# Substitutions in a nanobody designed against an archaeal riboflavin kinase

Target, riboflavin kinase: MWSHSSVLYNPHEIQVLKHLAMDGAMEDFIPVSSGELGRELGLSQQTASRRILDLLDKGLIQRELGARRQLIRLTEDGMKALQTEYADYVSIFEVRDRVSLRGTVVSGLGEGRYYIEQNGYREQFRRLLDMDPFVGTLNIRLAGEDRGKVQLLRRSTGIPMRGFTQGSRTFGAVKAFNALLGDIRCAVVMPQRSHHMDTIEIISEHQLRKLLDIHDGDVVELHVILRTPI

Starting nanobody (VHH): QVQLVESGGGLVQAGGSLRLSCAASGSTVSNSITGWYRQAPGKQRELVAAILKDGDTYYADSVKGRFTISRDNAKNTVYLQMNSLKPGDTAVYYCNLIEKVRGILQFYWGQGTQVTVSS

Predicted starting complex, target first:
């Protein structure tokens, strides 16, 4: 049974966060009146004010005092709550074999290369993906609405790969998805305990940067296969 | 707008040769990544050969030593010389051109040309 961290907030918190985000609070601090918020959501001013304080206490919004009104912006955690909600609606309404992701190529710290060269992972890449990958990863930072699709991948089963021990080092489980960059076959690889919300790692039999003349800052579109046929 | 027109496909006996051509318009082959893919029935499209941006060539292991990709910049045309053909080379062959427009990769495809290798 997985963690229930996504149940740390209630439906009323999502309602308020969504309203604030629709008013621009994801991009900038916006002026907020508890009375107006209350009217728009069918709440008393007192209840609307309490909901704002609850969100502050949970770290889902930031508040600064302006000359006449409080100024409110969503935090990273507030945005994560909405992105999780978005992923749930995608799962409910979209029966899809694939999802498209758009993102910007970024440099990694070389960690992907180290893991991809390990025999414990390479044997599984050959067996489960029919792939003998180039030793290295292509790192893609997702932007805008595509950030929520990382959560969709995390909720999807994918192709599970077991952790293993080699020497004194333990290597964690990884989830993979078959994918296409254009028509170039590749795969998304996601460590089970990834901390990055907006970056994914891609492997391929090809050195993608050379094959496709890819440099940091280039924008690419990736088609990820969510549903693995039996 | 970029257009790619393949020609040179057909029916050939095993051990024979064919030369595929791909005429490009709307973009230049000398300033692009160009290549050939193939798709056999029931299989995924696979990269067969490419000329990379720096002029290096790529070949799939299954065709190395038998196929040669080249280009003629003056004619804006890419070629695939296919020698020692095998029945397993039977597929629709697609020309491909890749370029960046405002930092975004764009993939362009021809209509495909059928190559059939009989025993």

The site combined a hydrophobic patch around target Leu211, Leu212 and Ile214 with an exposed strand edge at Val219, bordered by Lys210 and the acidic Asp183, Asp213 and Asp218. The nanobody's CDR3 loop ran along the strand and over the patch, CDR1 and CDR2 met target residues 210 to 213, and framework side chains covered target Asp183 and Ile184.

All structures and outcomes described here were predicted by computation, and none was measured. Numbering is sequential along each chain and follows no antibody scheme. Each mutant was made from, and compared with, the best design so far, called the working design.

## CDR2 and the surface around target Lys210

The mutant combining L52I, K53Y and Y58T underperformed the starting design in silico. Leu52 had rested against target Lys210 and Leu211, which isoleucine only grazed. Tyr53 stayed against target Asp213 without lysine's salt bridge, and the shorter Thr58 lost tyrosine's contact with target His206. New framework contacts apparently did not compensate, and the substitutions were dropped.

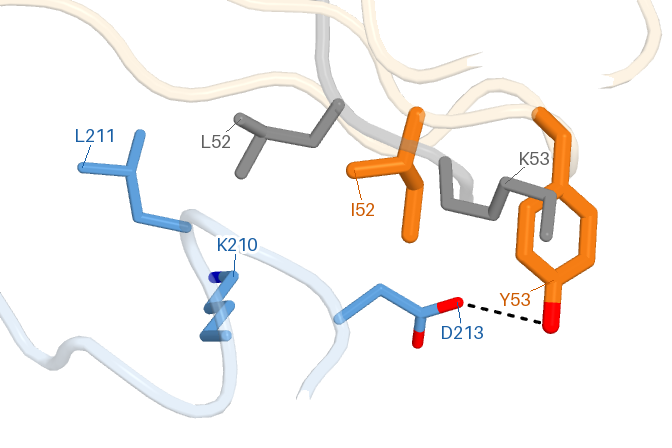
L52I and K53Y near target Lys210, Leu211 and Asp213, with old side chains in gray, new ones in orange and target residues in blue. Each close-up shows one of several predicted models, with close polar atoms joined by dashes; only those that persist from model to model count as bonds in the text.

K53V alone was predicted to bind about as well as the starting design, which was retained. Valine gave up the salt bridge to target Asp213 and made no lasting contact, suggesting that this charge pair contributed little.

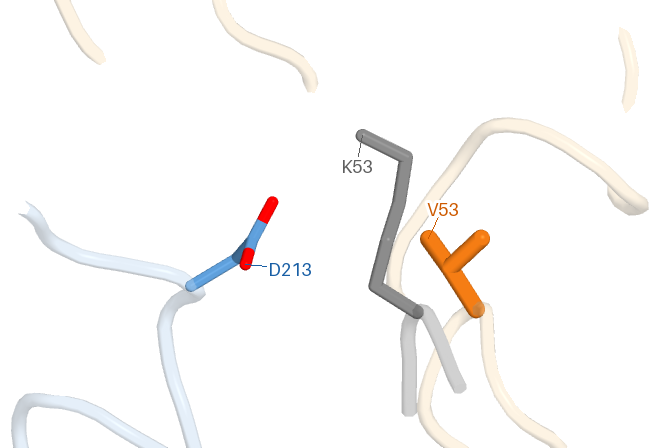
K53V beside target Asp213.

## CDR3 and its CDR2 neighbors

Together, I104L and F107L were strongly disfavored by the calculation. Ile104 had lain against target Val219, while the Phe107 ring covered target Leu181, Gly182 and Leu212. Leucine keeps the hydrophobicity of both but changes their shape. The mutant could not be placed reliably, so neither substitution could be singled out.

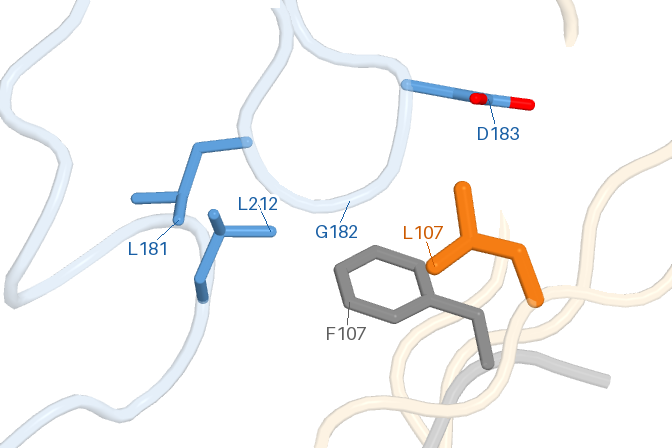
F107L with target Leu181, Gly182, Asp183 and Leu212.

The mutant carrying I98L and F107Y was predicted to bind far worse and gave no dependable complex. Ile98 had only brushed target Leu212, whereas Phe107 sat in a largely nonpolar spot. Burying a tyrosine hydroxyl there may have been costly, although that substitution was not isolated.

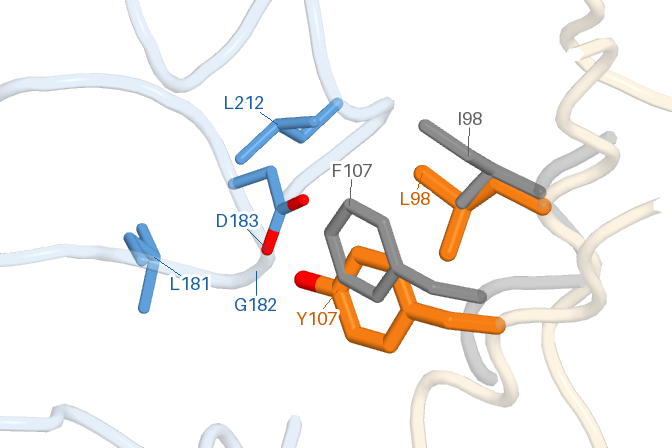
F107Y and I98L near target Leu181, Gly182, Asp183 and Leu212.

Pairing L52I with K100Q gave a mutant that underperformed by a wide margin in silico. Lys100 had formed salt bridges with target Asp213 and Asp218 and a hydrogen bond to the Asp213 backbone. Neutral glutamine cannot supply that charge, and Ile52 may also have fitted poorly, but the binding mode was too uncertain to tell.

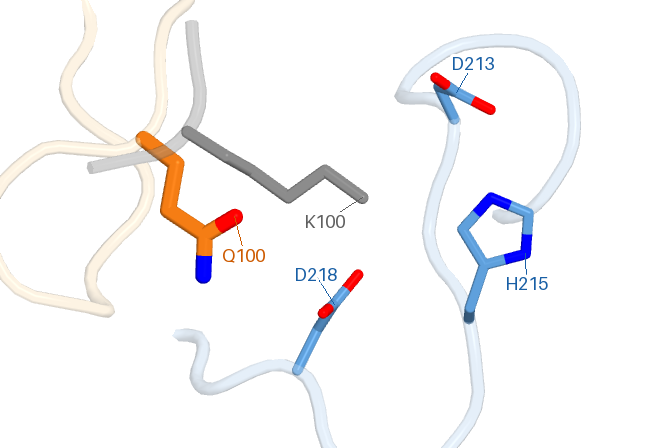
K100Q among target Asp213, His215 and Asp218.

The calculation disfavored L52A with G103A. Ala52 no longer reached target Lys210 and Leu211, and the salt bridges from Asp56 to target Lys210 and from Lys100 to target Asp213 disappeared. Ala103 kept glycine's backbone hydrogen bond to target Val219, making the truncation at 52 the likelier cause.

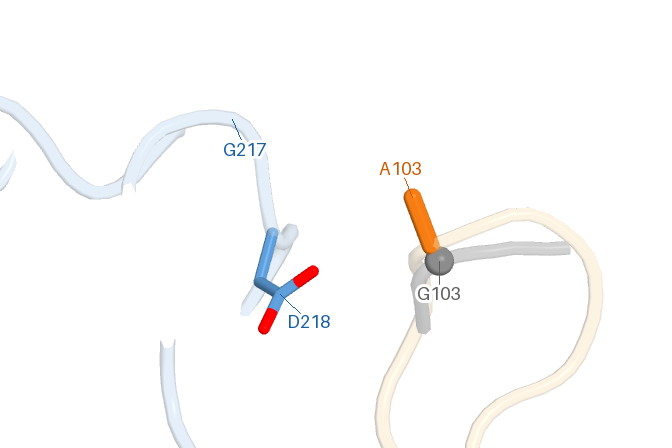
G103A next to target Gly217 and Asp218.

E99K with G103R outperformed the starting design in silico and became the working design. Arg103 preserved the backbone bond to target Val219 and reached into the adjoining target loop, lying against Gly217, hydrogen bonding to the Asp216 and Gly217 backbone, and forming a salt bridge with Asp218. Position 99 made no persistent contact before or after. The contacts thus pointed to arginine, although the charge reversal at 99 may also have suited this acidic surface.

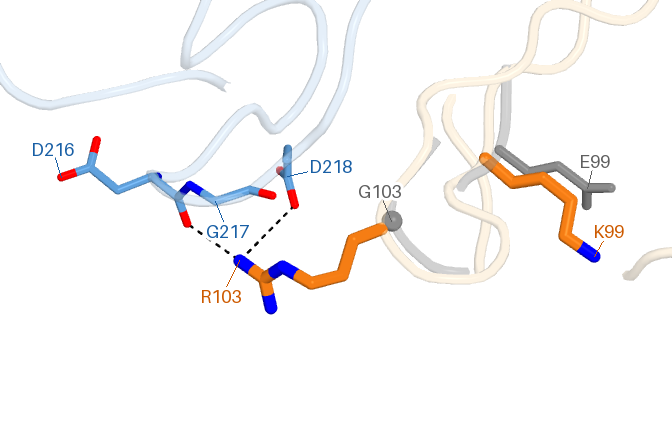
G103R and E99K with target Asp216, Gly217 and Asp218.

The single substitution Y58F, in CDR2, was predicted to bind worse than the new working design. Without its hydroxyl, the ring moved from target His206 to Lys210 and Leu211. Asp54 lost its salt bridge to target Lys210, as did Lys100 to target Asp213, so the hydroxyl may have helped keep the ring in a position compatible with those pairs.

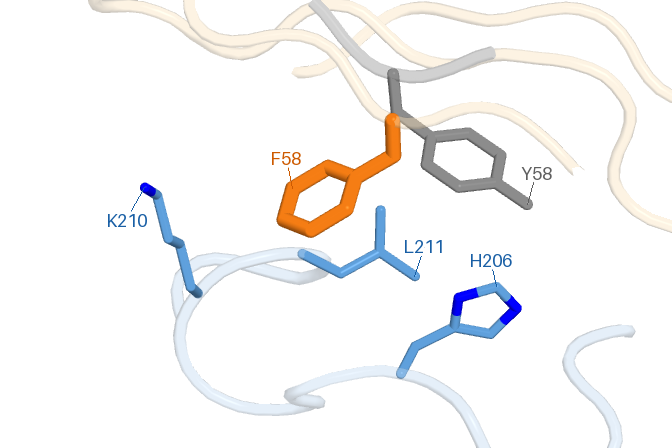
Y58F near target His206, Lys210 and Leu211.

## CDR3 along the target strand

The triple mutant L52Y, L105N and F107Y was heavily disfavored by the calculation, with no trustworthy placement on the target. Leu105 had nestled among target Leu212, Ile214 and Val220 while its backbone bonded to Val219. All three substitutions brought polar groups into nonpolar contacts, a plausible shared cause.

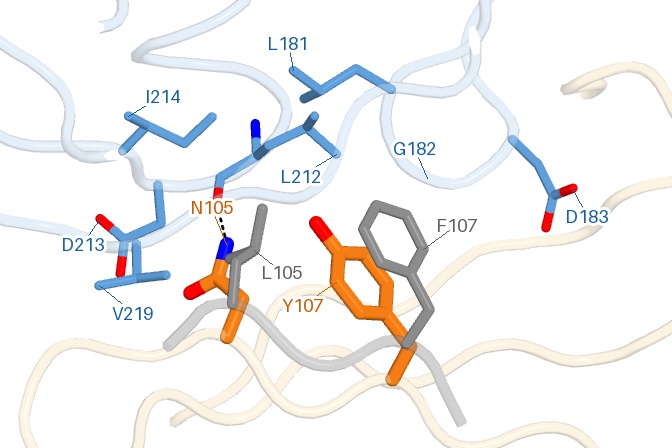
L105N and F107Y with target residues including Leu181, Leu212, Ile214 and Val219.

R103M combined with L105M greatly underperformed in silico. Met103 held the backbone bond to target Val219 but lacked arginine's salt bridge and side-chain hydrogen bonds. Met105 touched only target Leu212, losing Ile214, Val220 and its own backbone bond to Val219. Either loss could have contributed.

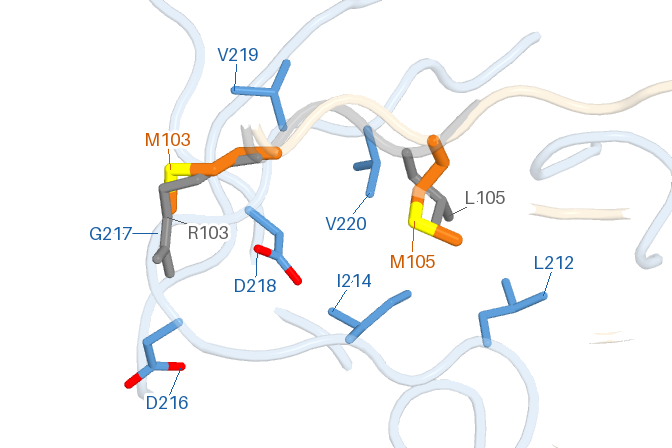
R103M and L105M with target Leu212, Ile214 and Asp216 through Val220.

A mutant with K53V, I98A and I104E was favored by the calculation, and all three substitutions were carried forward. Glu104 remained against target Val219 and added a salt bridge to target Arg102. Val53 touched target Asp213, as lysine had in the working design, and Ala98 gave up only a marginal contact. The new charge pair was the most plausible source of the gain, though it was not tested alone.

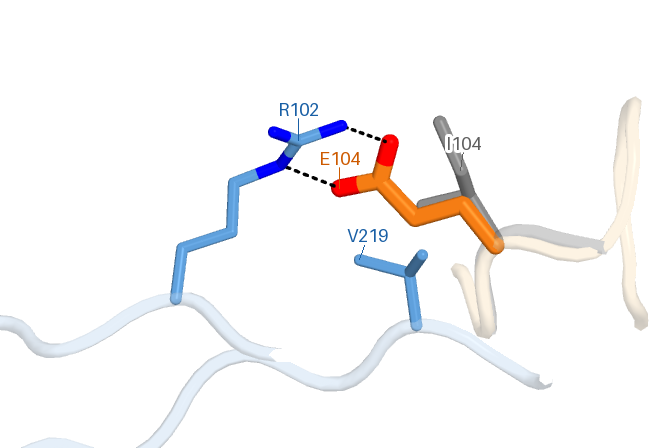
I104E beside target Arg102 and Val219.

With E104D and L105F, the nanobody was predicted to bind far worse, and no convincing complex emerged. Aspartate may have been too short to span target Val219 and Arg102 as glutamate had. Phenylalanine may equally have been too bulky for leucine's place among target Leu212, Ile214 and Val220.

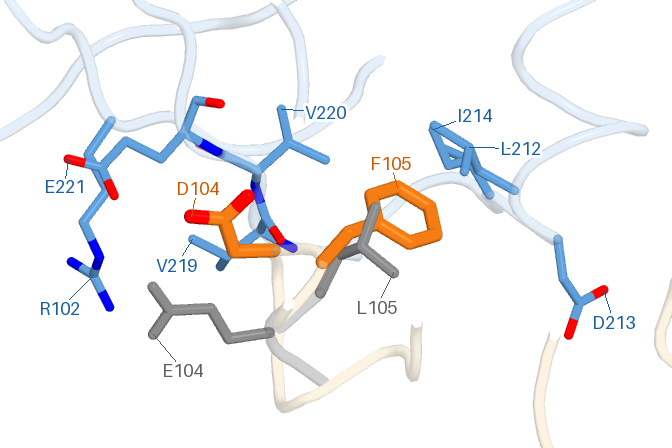
L105F and E104D laid onto the earlier design's pose, near target Arg102, Leu212, Ile214, Val219 and Val220.

## CDR1 and CDR3 around target Leu212

I33T, in CDR1, outperformed the working design in silico and replaced it. Isoleucine had leaned on target Leu212, whereas threonine lay against target Leu211 and hydrogen bonded to its backbone. Carbonyls at a helix end often lack partners, which may explain why a small hydroxyl-bearing residue suited this spot, even though Tyr37 lost contact with target Ile184.

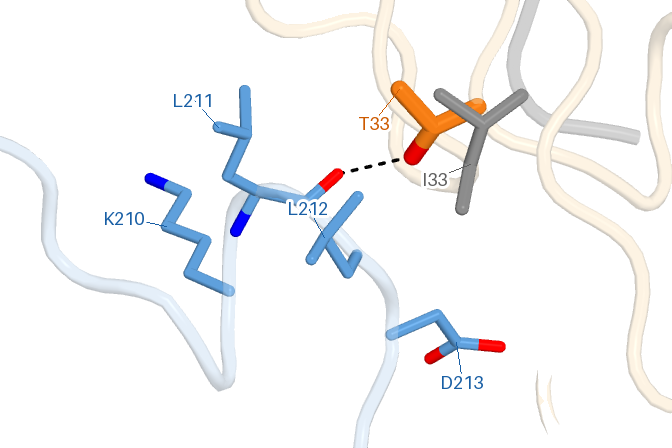
I33T alongside target Lys210, Leu211, Leu212 and Asp213.

On its own, L105N was disfavored by the calculation. Asparagine formed a hydrogen bond to the target Leu212 backbone but surrendered leucine's nonpolar contacts and the backbone bond to target Val219. Glu104 also came close to the like-charged target Glu221, and Lys100 lost its salt bridge to target Asp213. A polar bond appeared to be a poor exchange for hydrophobic burial.

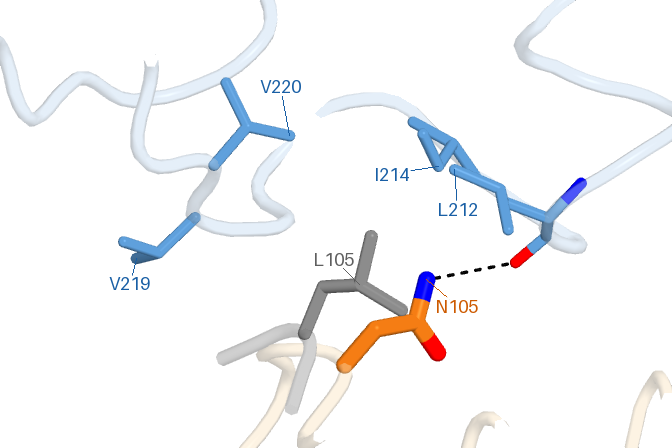
L105N among target Leu212, Ile214, Val219 and Val220.

The mutant carrying R103K and L105P was predicted to bind much worse. Lys103 kept the positive charge and the backbone bond to target Val219, yet touched target Asp218 without a salt bridge and lost the hydrogen bond to Asp216. Proline, which has no backbone NH to donate, lost the bond from position 105 to target Val219 and contacted only Ile214.

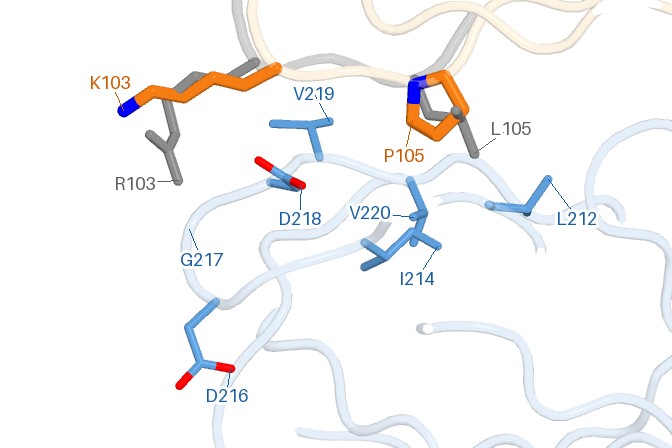
R103K and L105P with target Leu212, Ile214 and Asp216 through Val220.

## The whole interface

The best design overall carried I33T, K53V, I98A, E99K, G103R and I104E. It was predicted to bind far better than the starting nanobody, and its interface was modelled with confidence.

Final nanobody: QVQLVESGGGLVQAGGSLRLSCAASGSTVSNSTTGWYRQAPGKQRELVAAILVDGDTYYADSVKGRFTISRDNAKNTVYLQMNSLKPGDTAVYYCNLAKKVRRELQFYWGQGTQVTVSS

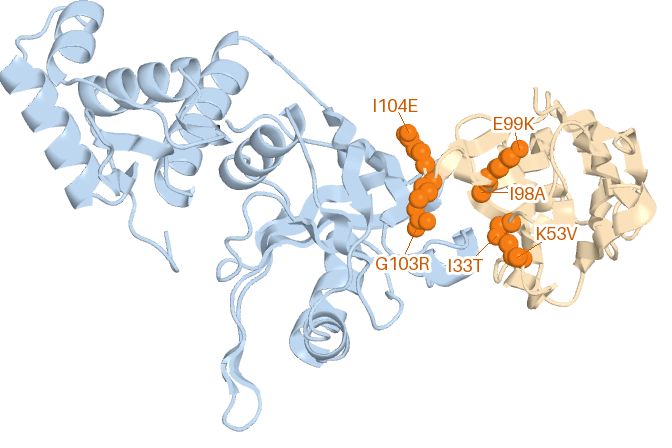
The final complex, with the target in pale blue, the nanobody in pale orange and side chains that differ from the start as orange spheres.

The predictions favored a CDR3 that paired its backbone with target Val219 at positions 103 and 105 and covered the hydrophobic patch with Leu105 and Phe107. Around this core they favored long, complementary charged side chains: Lys100 for target Asp213 and Asp218, Arg103 for target Asp218 and the nearby backbone, and Glu104 for target Arg102. At the target helix, the preferred arrangement had a small hydrogen-bonding threonine at 33, leucine at 52 and tyrosine at 58, with the unvaried Asp54 and Asp56 facing target Lys210. Position 53 did not need a charge.

The clearest changes to avoid, each disfavored alone, were polar asparagine at 105 and removal of the Tyr58 hydroxyl. The calculation also disfavored every other mutant that replaced Leu52, Lys100, Leu105 or Phe107, even with similar side chains, although that evidence came from combined substitutions.